# Editing a minibinder against holo-[acyl-carrier-protein] synthase

Our target is holo-[acyl-carrier-protein] synthase from Gammaproteobacteria, the enzyme that attaches the phosphopantetheine arm to acyl carrier protein. The site lies mostly on its strands, with greasy side chains and some polar and charged neighbours.

The target sequence: MIVGIGSDLVHISRIEAVLERQGEAFAKRILRSEEFETFCQKNNPRQRAAFLAKRFAAKEALSKALKTGIGKVSWQHILVSNTASGAPEMTLSDEALKVFSTLGAKNIHLSLSDEQDMALAFVVLSA

Our starting minibinder, 82 residues long: LGLSTDEEAFIDENGNPQIKVTIRLEGENGELVFSFLLSEIDNAEEKLREKLLSASFFSEEEKEIFLRLIAKVFATLKAALQ

Here is the predicted structure of the unmutated complex.
């Protein structure tokens, strides 16, 4: 049974512009330390911006699926990683996990796409 | 370009729980808004593809991008329904 849906589309060039202005502080606000390590391994500013844009979109989409938005549910409560097969997955903690459980959700289905200058995340929560 | 989704849960005329999903596709010169019930998801994907391909306000490039994006959206929804 589906208990929540969320989507978010982020323009990579806008993320790149914010990174140029605010530097690593912006990235650290959005990314958990595990994700930040991967971010730093990207070879150029565009690759770093695309990585961050996908995490930004994923966390926004998850927060919409939870019906909370980002606020009490923090960027830091959401970890985006990959399975052994390379598929994206999300791990929740703290307030994000609390809301997830209160909704009766058991599974998170995440799709990440990038097309030209767009990063799209689509999240479905199921019981 | 833009893509957004919404869902609405309700009880239909027969007392059955339903979920209506709305997908909005925004292009340079117009938008396509499409709603469907999760119970009819297989027909919905085909109908959305048909509407997208016939939408004169989308460029061929926009149609190609949206086709790839909606395929992922429906794949994700179908996985969640299993």
């Amino acid at each position: 049974m589906i208990v929540g849906i969320g989507s978010d589309l982020v323009h990579i060039s806008r993320i790149e512009a914010v990174l140029e202005r605010q530097g690593e502080a912006f990235a650290k606000r959005i990314l958990r330390s595990e994700e930040f390590e991967t971010f730093c391994q990207k070879n150029n500013p565009r690759q770093r911006a695309a990585f961050l844009a996908k995490r930004f979109a994923a966390k926004e989409a998850l927060s919409k699926a939870l019906k909370t938005g980002i606020g009490k549910v923090s960027w830091q409560h959401i970890l985006v990683s990959n399975t052994a097969s390379g598929a994206p997955e999300m791990t929740l903690s703290d307030e994000a996990l609390k809301v997830f459980s209160t909704l009766g959700a058991k599974n998170i289905h995440l799709s990440l796409s990038d097309e030209q200058d767009m990063a799209l995340a689509f999240v479905v929560l199921s019981a | 370009l833009g893509l957004s989704t919404d869902e609405e849960a309700f009880i239909d005329e027969n007392g059955n729980p339903q979920i209506k999903v709305t997908i909005r596709l925004e292009g340079e010169n117009g938008e396509l808004v499409f709603s469907f019930l999760l119970s009819e998801i297989d027909n919905a994907e085909e109908k959305l593809r048909e509407k997208l391909l016939s939408a004169s306000f989308f460029s061929e490039e926009e149609k190609e991008i949206f086709l790839r994006l909606i395929a992922k959206v429906f794949a994700t929804l179908k996985a969640a329904l299993q």

The binder presents its first strand and second helix to this surface. Each candidate carries one or more edits to the parent, the best binder so far. Every structure here is computed, and we infer each edit's effect from how a prediction model scores the interface, with nothing measured.

## Glutamate 7 to valine, glutamate 61 to valine, alanine 80 to valine

With these three edits, the candidate is predicted to bind far more weakly than the starting design. On the binder's first strand, Val7 packs against target Ile5, Ser7 and Phe122, but gives up glutamate's salt bridge to target Lys67. On the helix, Val61 loses a hydrogen bond to target Gln116, and Val80 loses target Ile2. The pose shifts, and we cannot separate the three effects.

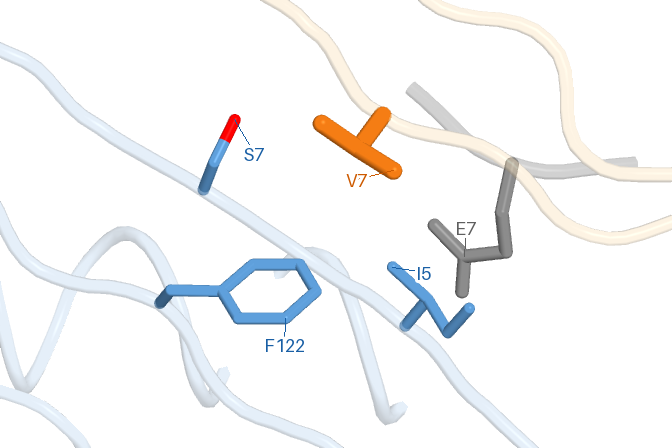
Glutamate 7 to valine by target Ile5, Ser7 and Phe122, with the old binder overlaid on the new pose, the old side chain gray, the new orange and target residues blue. Only one of the repeated predictions is pictured each time, with dashes for its possible hydrogen bonds; some don't hold up in repeat predictions, and the text doesn't count them.

## Valine 73 to isoleucine

This single helix edit is superior by the score. Both side chains rest against target Phe122, and isoleucine's extra carbon probably fills the space beside that ring better. Next door, binder Lys72 gains a hydrogen bond to the backbone of target Leu112. This candidate becomes the parent.

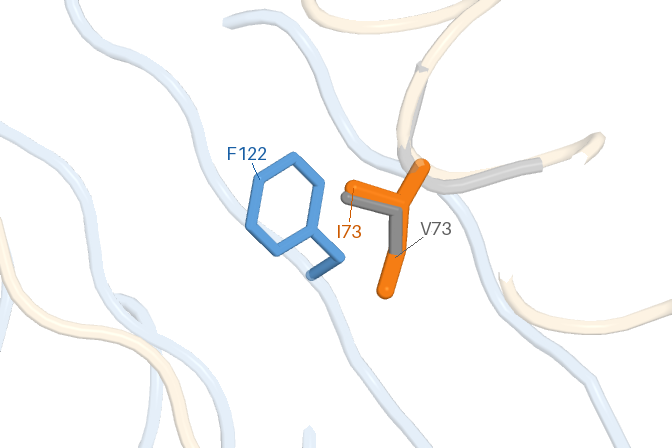
Valine 73 to isoleucine beside target Phe122.

## Leucine 69 to asparagine, isoleucine 73 to tryptophan, alanine 80 to threonine

Together, these helix edits are far inferior by the score. Binder Trp73 reaches target Leu120 as well as Phe122, and Thr80 hydrogen-bonds to target Ser111. But polar Asn69 abandons leucine's packing on target Glu115 and Leu120. The pose moves, and the binder's first strand loses its backbone hydrogen bond to target Ser7. New contacts, then, need not mean a better interface.

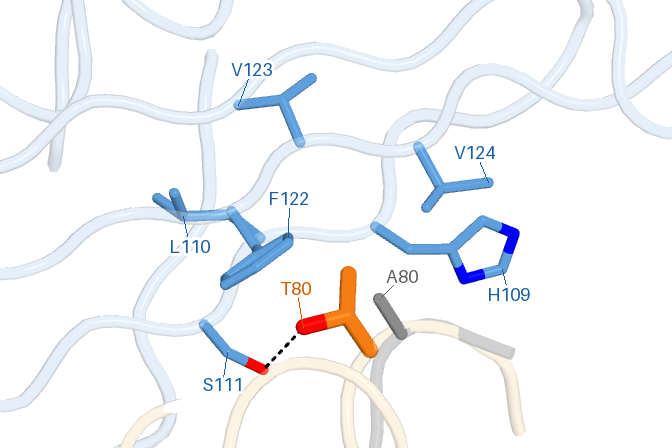
Alanine 80 to threonine near target His109, Ser111, Phe122 and Val124, with the old binder overlaid on the new pose.

## Isoleucine 65 to glutamate

With glutamate at this helix position, predicted binding is weaker. Binder Ile65 packs against target Glu115 and Gln116, whereas Glu65 keeps only Glu115, plausibly an uncomfortable neighbour for another negative charge. Binder Glu61 and Lys72 also lose their hydrogen bonds to the target. We keep isoleucine.

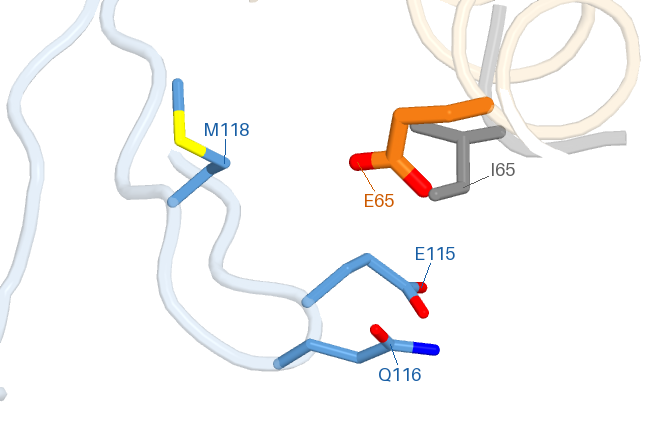
Isoleucine 65 to glutamate beside target Glu115, Gln116 and Met118.

## Leucine 1 to methionine, arginine 68 to lysine, leucine 69 to phenylalanine

The candidate with these edits is predicted to bind more tightly. At the binder's tip, Met1 keeps leucine's contact with target Met118. On the helix, Lys68 preserves the salt bridge to target Glu115 and adds packing against it. Binder Phe69 retains target Glu115 and Leu120 while reaching Leu9 and Met118.

An aromatic ring spanning that greasy patch is an attractive explanation, though no candidate isolates it. Binder Glu61 and Lys72 trade hydrogen bonds for packing. All three edits go forward into the new parent.

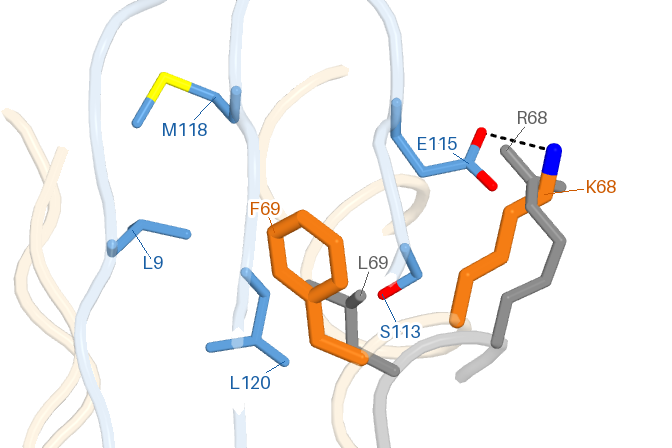
Leucine 69 to phenylalanine and arginine 68 to lysine among target Leu9, Ser113, Glu115, Met118 and Leu120.

## Glutamate 7 to leucine, isoleucine 65 to asparagine, lysine 68 to asparagine

By the score, this combination is much inferior. Binder Leu7 packs on target Ile5, Ser7 and Phe122 but cannot pair with Lys67. Binder Asn68 offers target Glu115 only a neutral hydrogen bond and packing, while Asn65 moves from target Glu115 and Gln116 to Met118. Both salt bridges disappear, which may explain much of the drop.

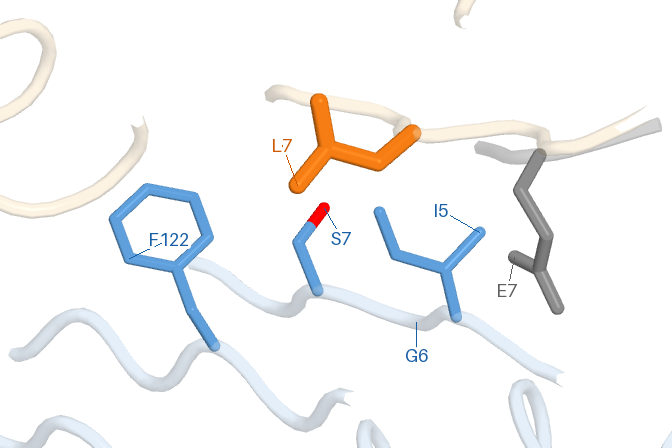
Glutamate 7 to leucine near target Ile5, Ser7 and Phe122, with the old binder overlaid on the new pose.

## Glutamate 7 to methionine

On its own, methionine here makes predicted binding far weaker. Binder Met7 packs against target Ile5 and Phe122, but the salt bridge to Lys67 is gone. Binder Met1 and Leu3 lose target Met118 and Leu120, and Thr5 loses its backbone bond to target Ser7. We can infer that the charge pair helps position the whole strand.

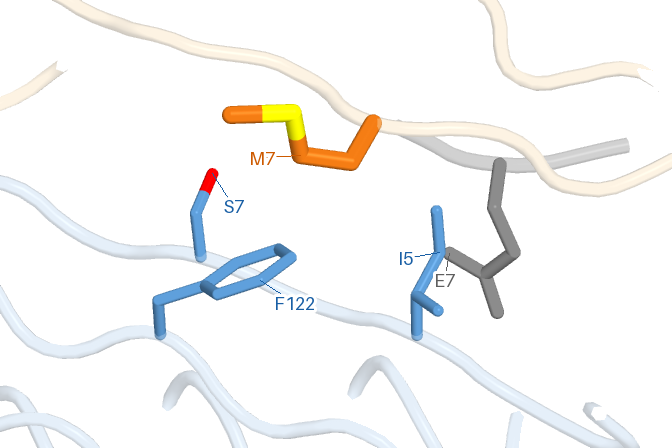
Glutamate 7 to methionine near target Ile5, Ser7 and Phe122, with the old binder overlaid on the new pose.

## Leucine 3 to glycine, threonine 76 to alanine, alanine 79 to aspartate

Here we get a candidate far inferior by the score. On the strand, binder Gly3 has no side chain to replace leucine's packing on target Leu9 and Leu120. On the helix, Ala76 keeps target Phe122 but loses His109 and Val124. Binder Asp79 gains a hydrogen bond to target His109, apparently too little to offset the lost packing, and the pose shifts.

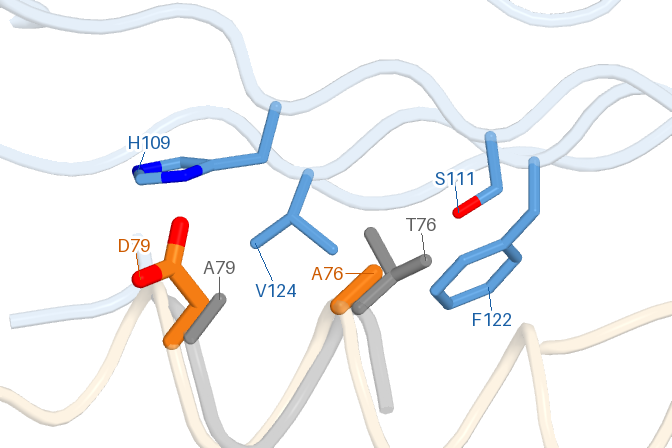
Threonine 76 to alanine and alanine 79 to aspartate near target His109, Ser111, Phe122 and Val124.

## Valine 21 to isoleucine

This edit on the binder's second strand is predicted to weaken binding. Binder Val21 only grazes target Ile5, and Ile21 makes no consistent contact, so the local contacts explain little. The effect may be indirect, since binder Met1 and Leu3 lose their packing on target Met118 and Leu120.

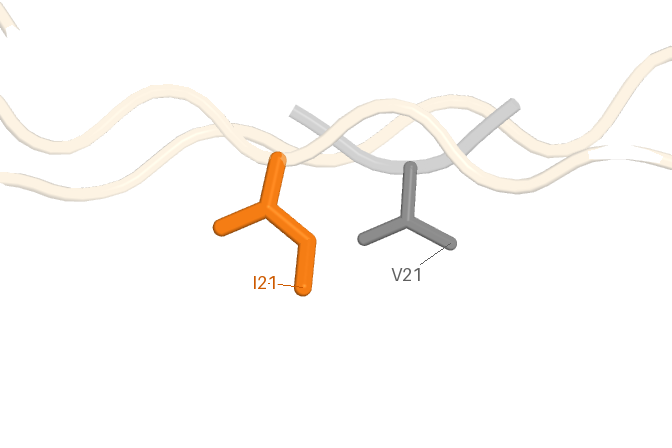
Valine 21 to isoleucine, with the old binder overlaid on the new pose and no target residue near enough to draw.

## Serine 4 to isoleucine, leucine 38 to arginine, isoleucine 65 to histidine

Predicted binding is much weaker with this trio. Binder strand position 4 hardly meets target Ser7 either way. In a binder loop, charged Arg38 gives up leucine's greasy contact with target Ile2. On the helix, His65 keeps target Gln116 but swaps Glu115 for Met118. Either loss could matter.

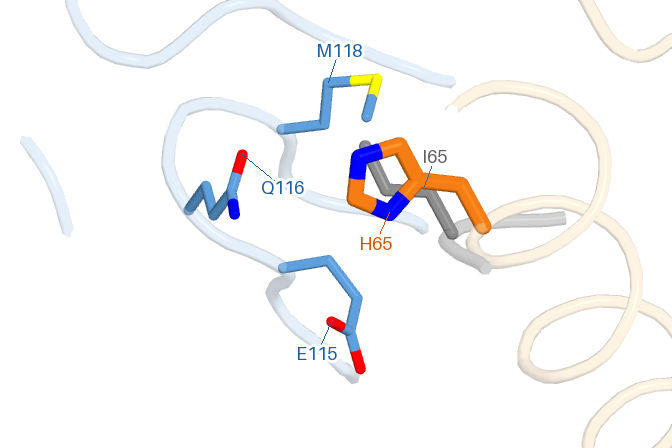
Isoleucine 65 to histidine beside target Glu115, Gln116 and Met118.

## Threonine 5 to serine, isoleucine 73 to valine, alanine 80 to tyrosine

The score rates this candidate far inferior. Binder Ser5 keeps threonine's hydrogen bonds to target Ser7 but loses Phe122. Binder Val73 undoes our earlier edit and misses target Leu120, which isoleucine reaches in this parent. Bulky Tyr80 bonds to the backbone of target Met1 and Ile2 and reaches Ser126, but loses Val124. Packing lost at the centre may outweigh these gains at the edge.

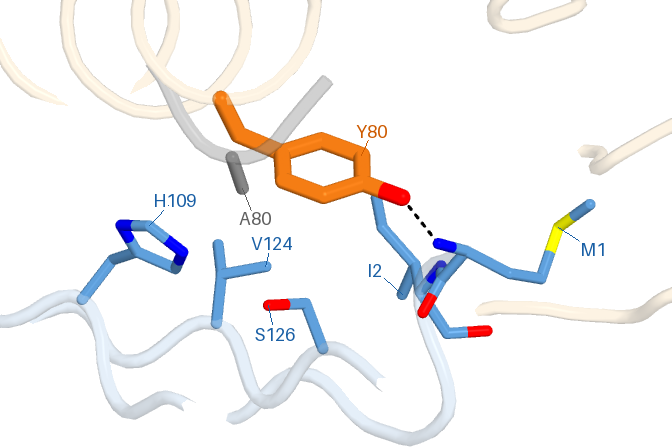
Alanine 80 to tyrosine among target Met1, Ile2, His109, Val124 and Ser126.

## Aspartate 6 to lysine, isoleucine 19 to valine, isoleucine 73 to methionine

This set is predicted to bind more weakly than the parent. Binder strand position 6 goes from marginal contact to nothing lasting. On the second strand, shorter Val19 loses target Ile2, while on the helix Met73 keeps target Phe122 but loses Leu120. Binder Glu64 also comes close to the like-charged target Glu115. Any of these could contribute.

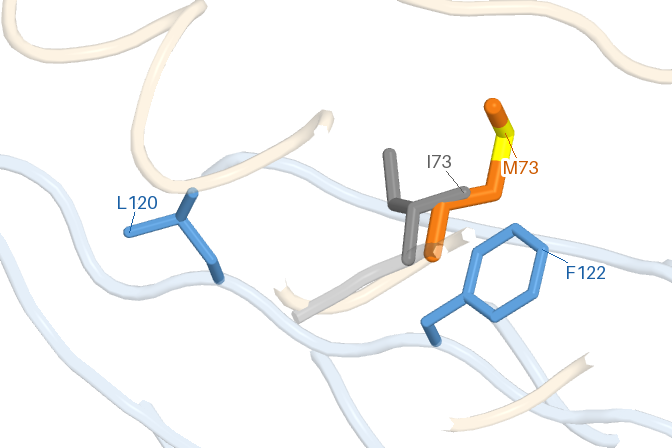
Isoleucine 73 to methionine beside target Leu120 and Phe122.

## Leucine 3 to glutamate, isoleucine 73 to lysine, leucine 81 to phenylalanine

These edits leave the candidate far inferior by the score, and its placement is too uncertain for us to read contacts. In the parent, binder Leu3 and Ile73 cover target Leu9, Leu120 and Phe122, and Leu81 meets target Ile2. Putting charges against that greasy core is a likely cost, though the larger Phe81 may also contribute.

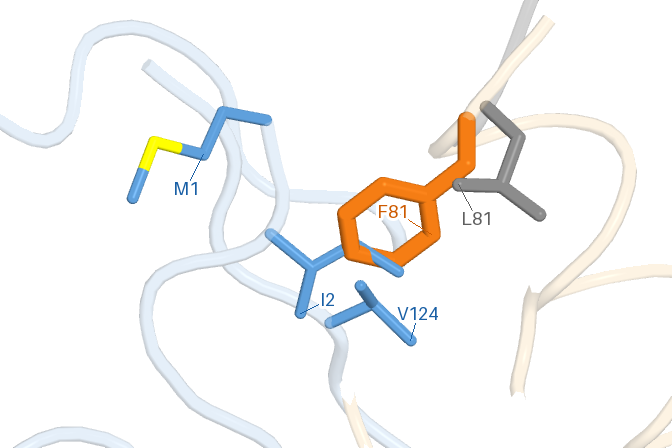
Leucine 81 to phenylalanine near target Met1, Ile2 and Val124, with the candidate overlaid on the parent's pose.

## Glutamate 61 to threonine

With just this helix edit, the binder is predicted to bind far more weakly. Binder Glu61 packs against target Gln116, which the shorter threonine scarcely reaches. The first strand rearranges too, with binder Met1 and Leu3 losing target Met118 and Leu120. The drop is larger than that one local contact readily explains.

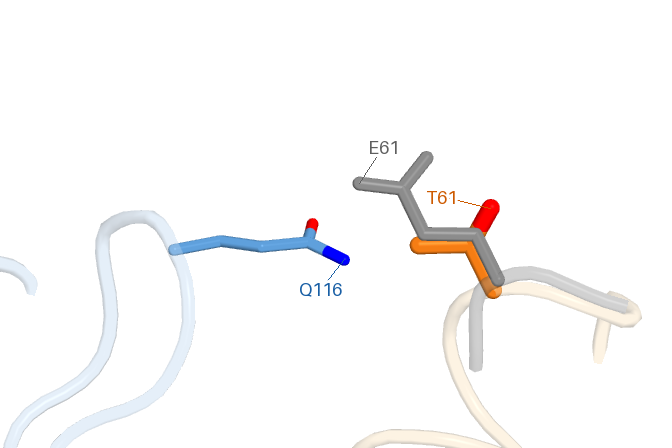
Glutamate 61 to threonine beside target Gln116.

## Glutamate 7 to aspartate

Aspartate here is about level with the parent by the score. Binder Asp7 loses target Gly4 but keeps both the packing on Ile5 and the salt bridge to Lys67. Set beside valine, leucine and methionine, this suggests that charge matters more than length. The parent keeps its glutamate.

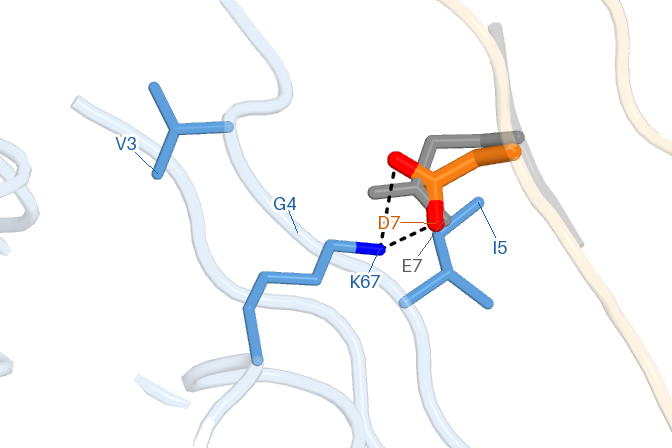
Glutamate 7 to aspartate near target Val3, Gly4, Ile5 and Lys67.

## Glutamate 61 to glycine

Glycine at this position is far inferior by the score. The binder all but loses its contact here with target Gln116, the pose shifts, and Thr5 loses its backbone bond to target Ser7. Glycine, threonine and valine all shorten this side chain, remove its charge and suit helices less well, so we cannot say which property matters.

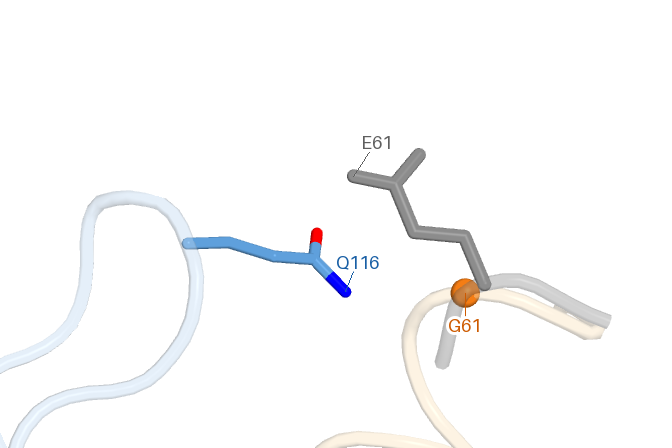
Glutamate 61 to glycine beside target Gln116.

## Isoleucine 19 to leucine, leucine 38 to asparagine, isoleucine 65 to tyrosine

We see weaker predicted binding from this combination. Binder Leu19 still meets target Ile2, but polar Asn38 does not. Binder Tyr65 keeps target Glu115 and Gln116 and adds a hydrogen bond to the latter. Yet binder Glu61, Phe69 and Ile73 lose target Gln116, Met118 and Leu120 respectively, so the added bond may come at its neighbours' expense.

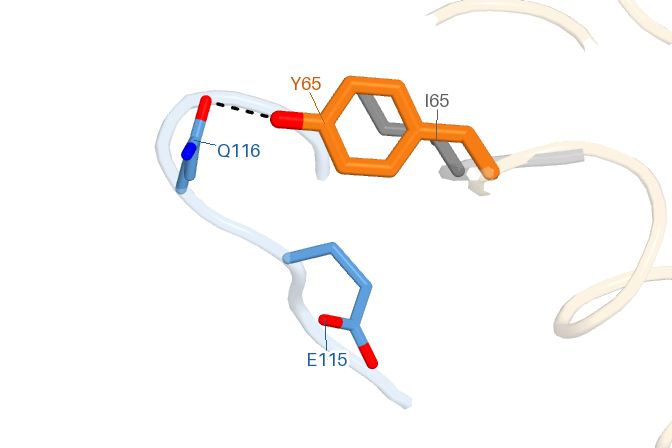
Isoleucine 65 to tyrosine beside target Glu115 and Gln116.

## What this target wants from a binder

Our best design carries leucine 1 to methionine, arginine 68 to lysine, leucine 69 to phenylalanine and valine 73 to isoleucine. It is superior to the start by the score, and its interface is confidently predicted.

The final sequence: MGLSTDEEAFIDENGNPQIKVTIRLEGENGELVFSFLLSEIDNAEEKLREKLLSASFFSEEEKEIFLKFIAKIFATLKAALQ

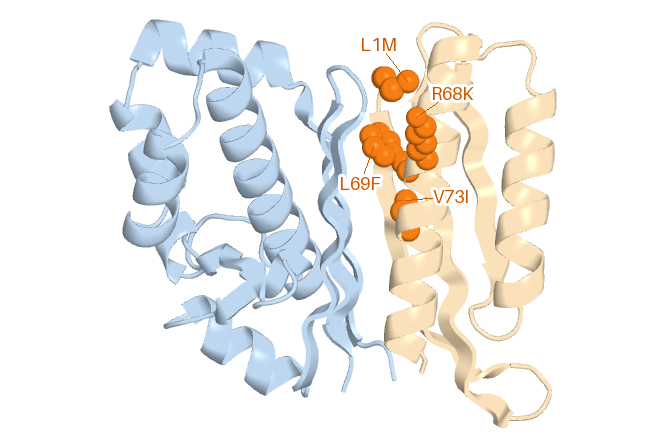
The final complex, with the target pale blue, the binder pale orange and side chains that differ from the start as orange spheres.

The predictions favor a hydrophobic centre, with binder Leu3, Phe69 and Ile73 covering target Leu9, Met118, Leu120 and Phe122. Binder Thr5 hydrogen-bonds to target Ser7, and Thr76 packs on target His109, Phe122 and Val124. Greasy side chains at binder positions 19, 38 and 81 and a small Ala80 surround target Ile2, though these are only tested in combination.

Around that centre, the predictions favor an acid at binder position 7 for target Lys67, glutamate at 61 for target Gln116, and isoleucine at 65 and a positive charge at 68 for target Glu115. They argue against trading the acid at 7 for a greasy residue, shortening Glu61, enlarging Val21 or placing an acid at 65. More tentatively, they suggest keeping charges out of the centre and not giving up its packing for an extra hydrogen bond at the edge.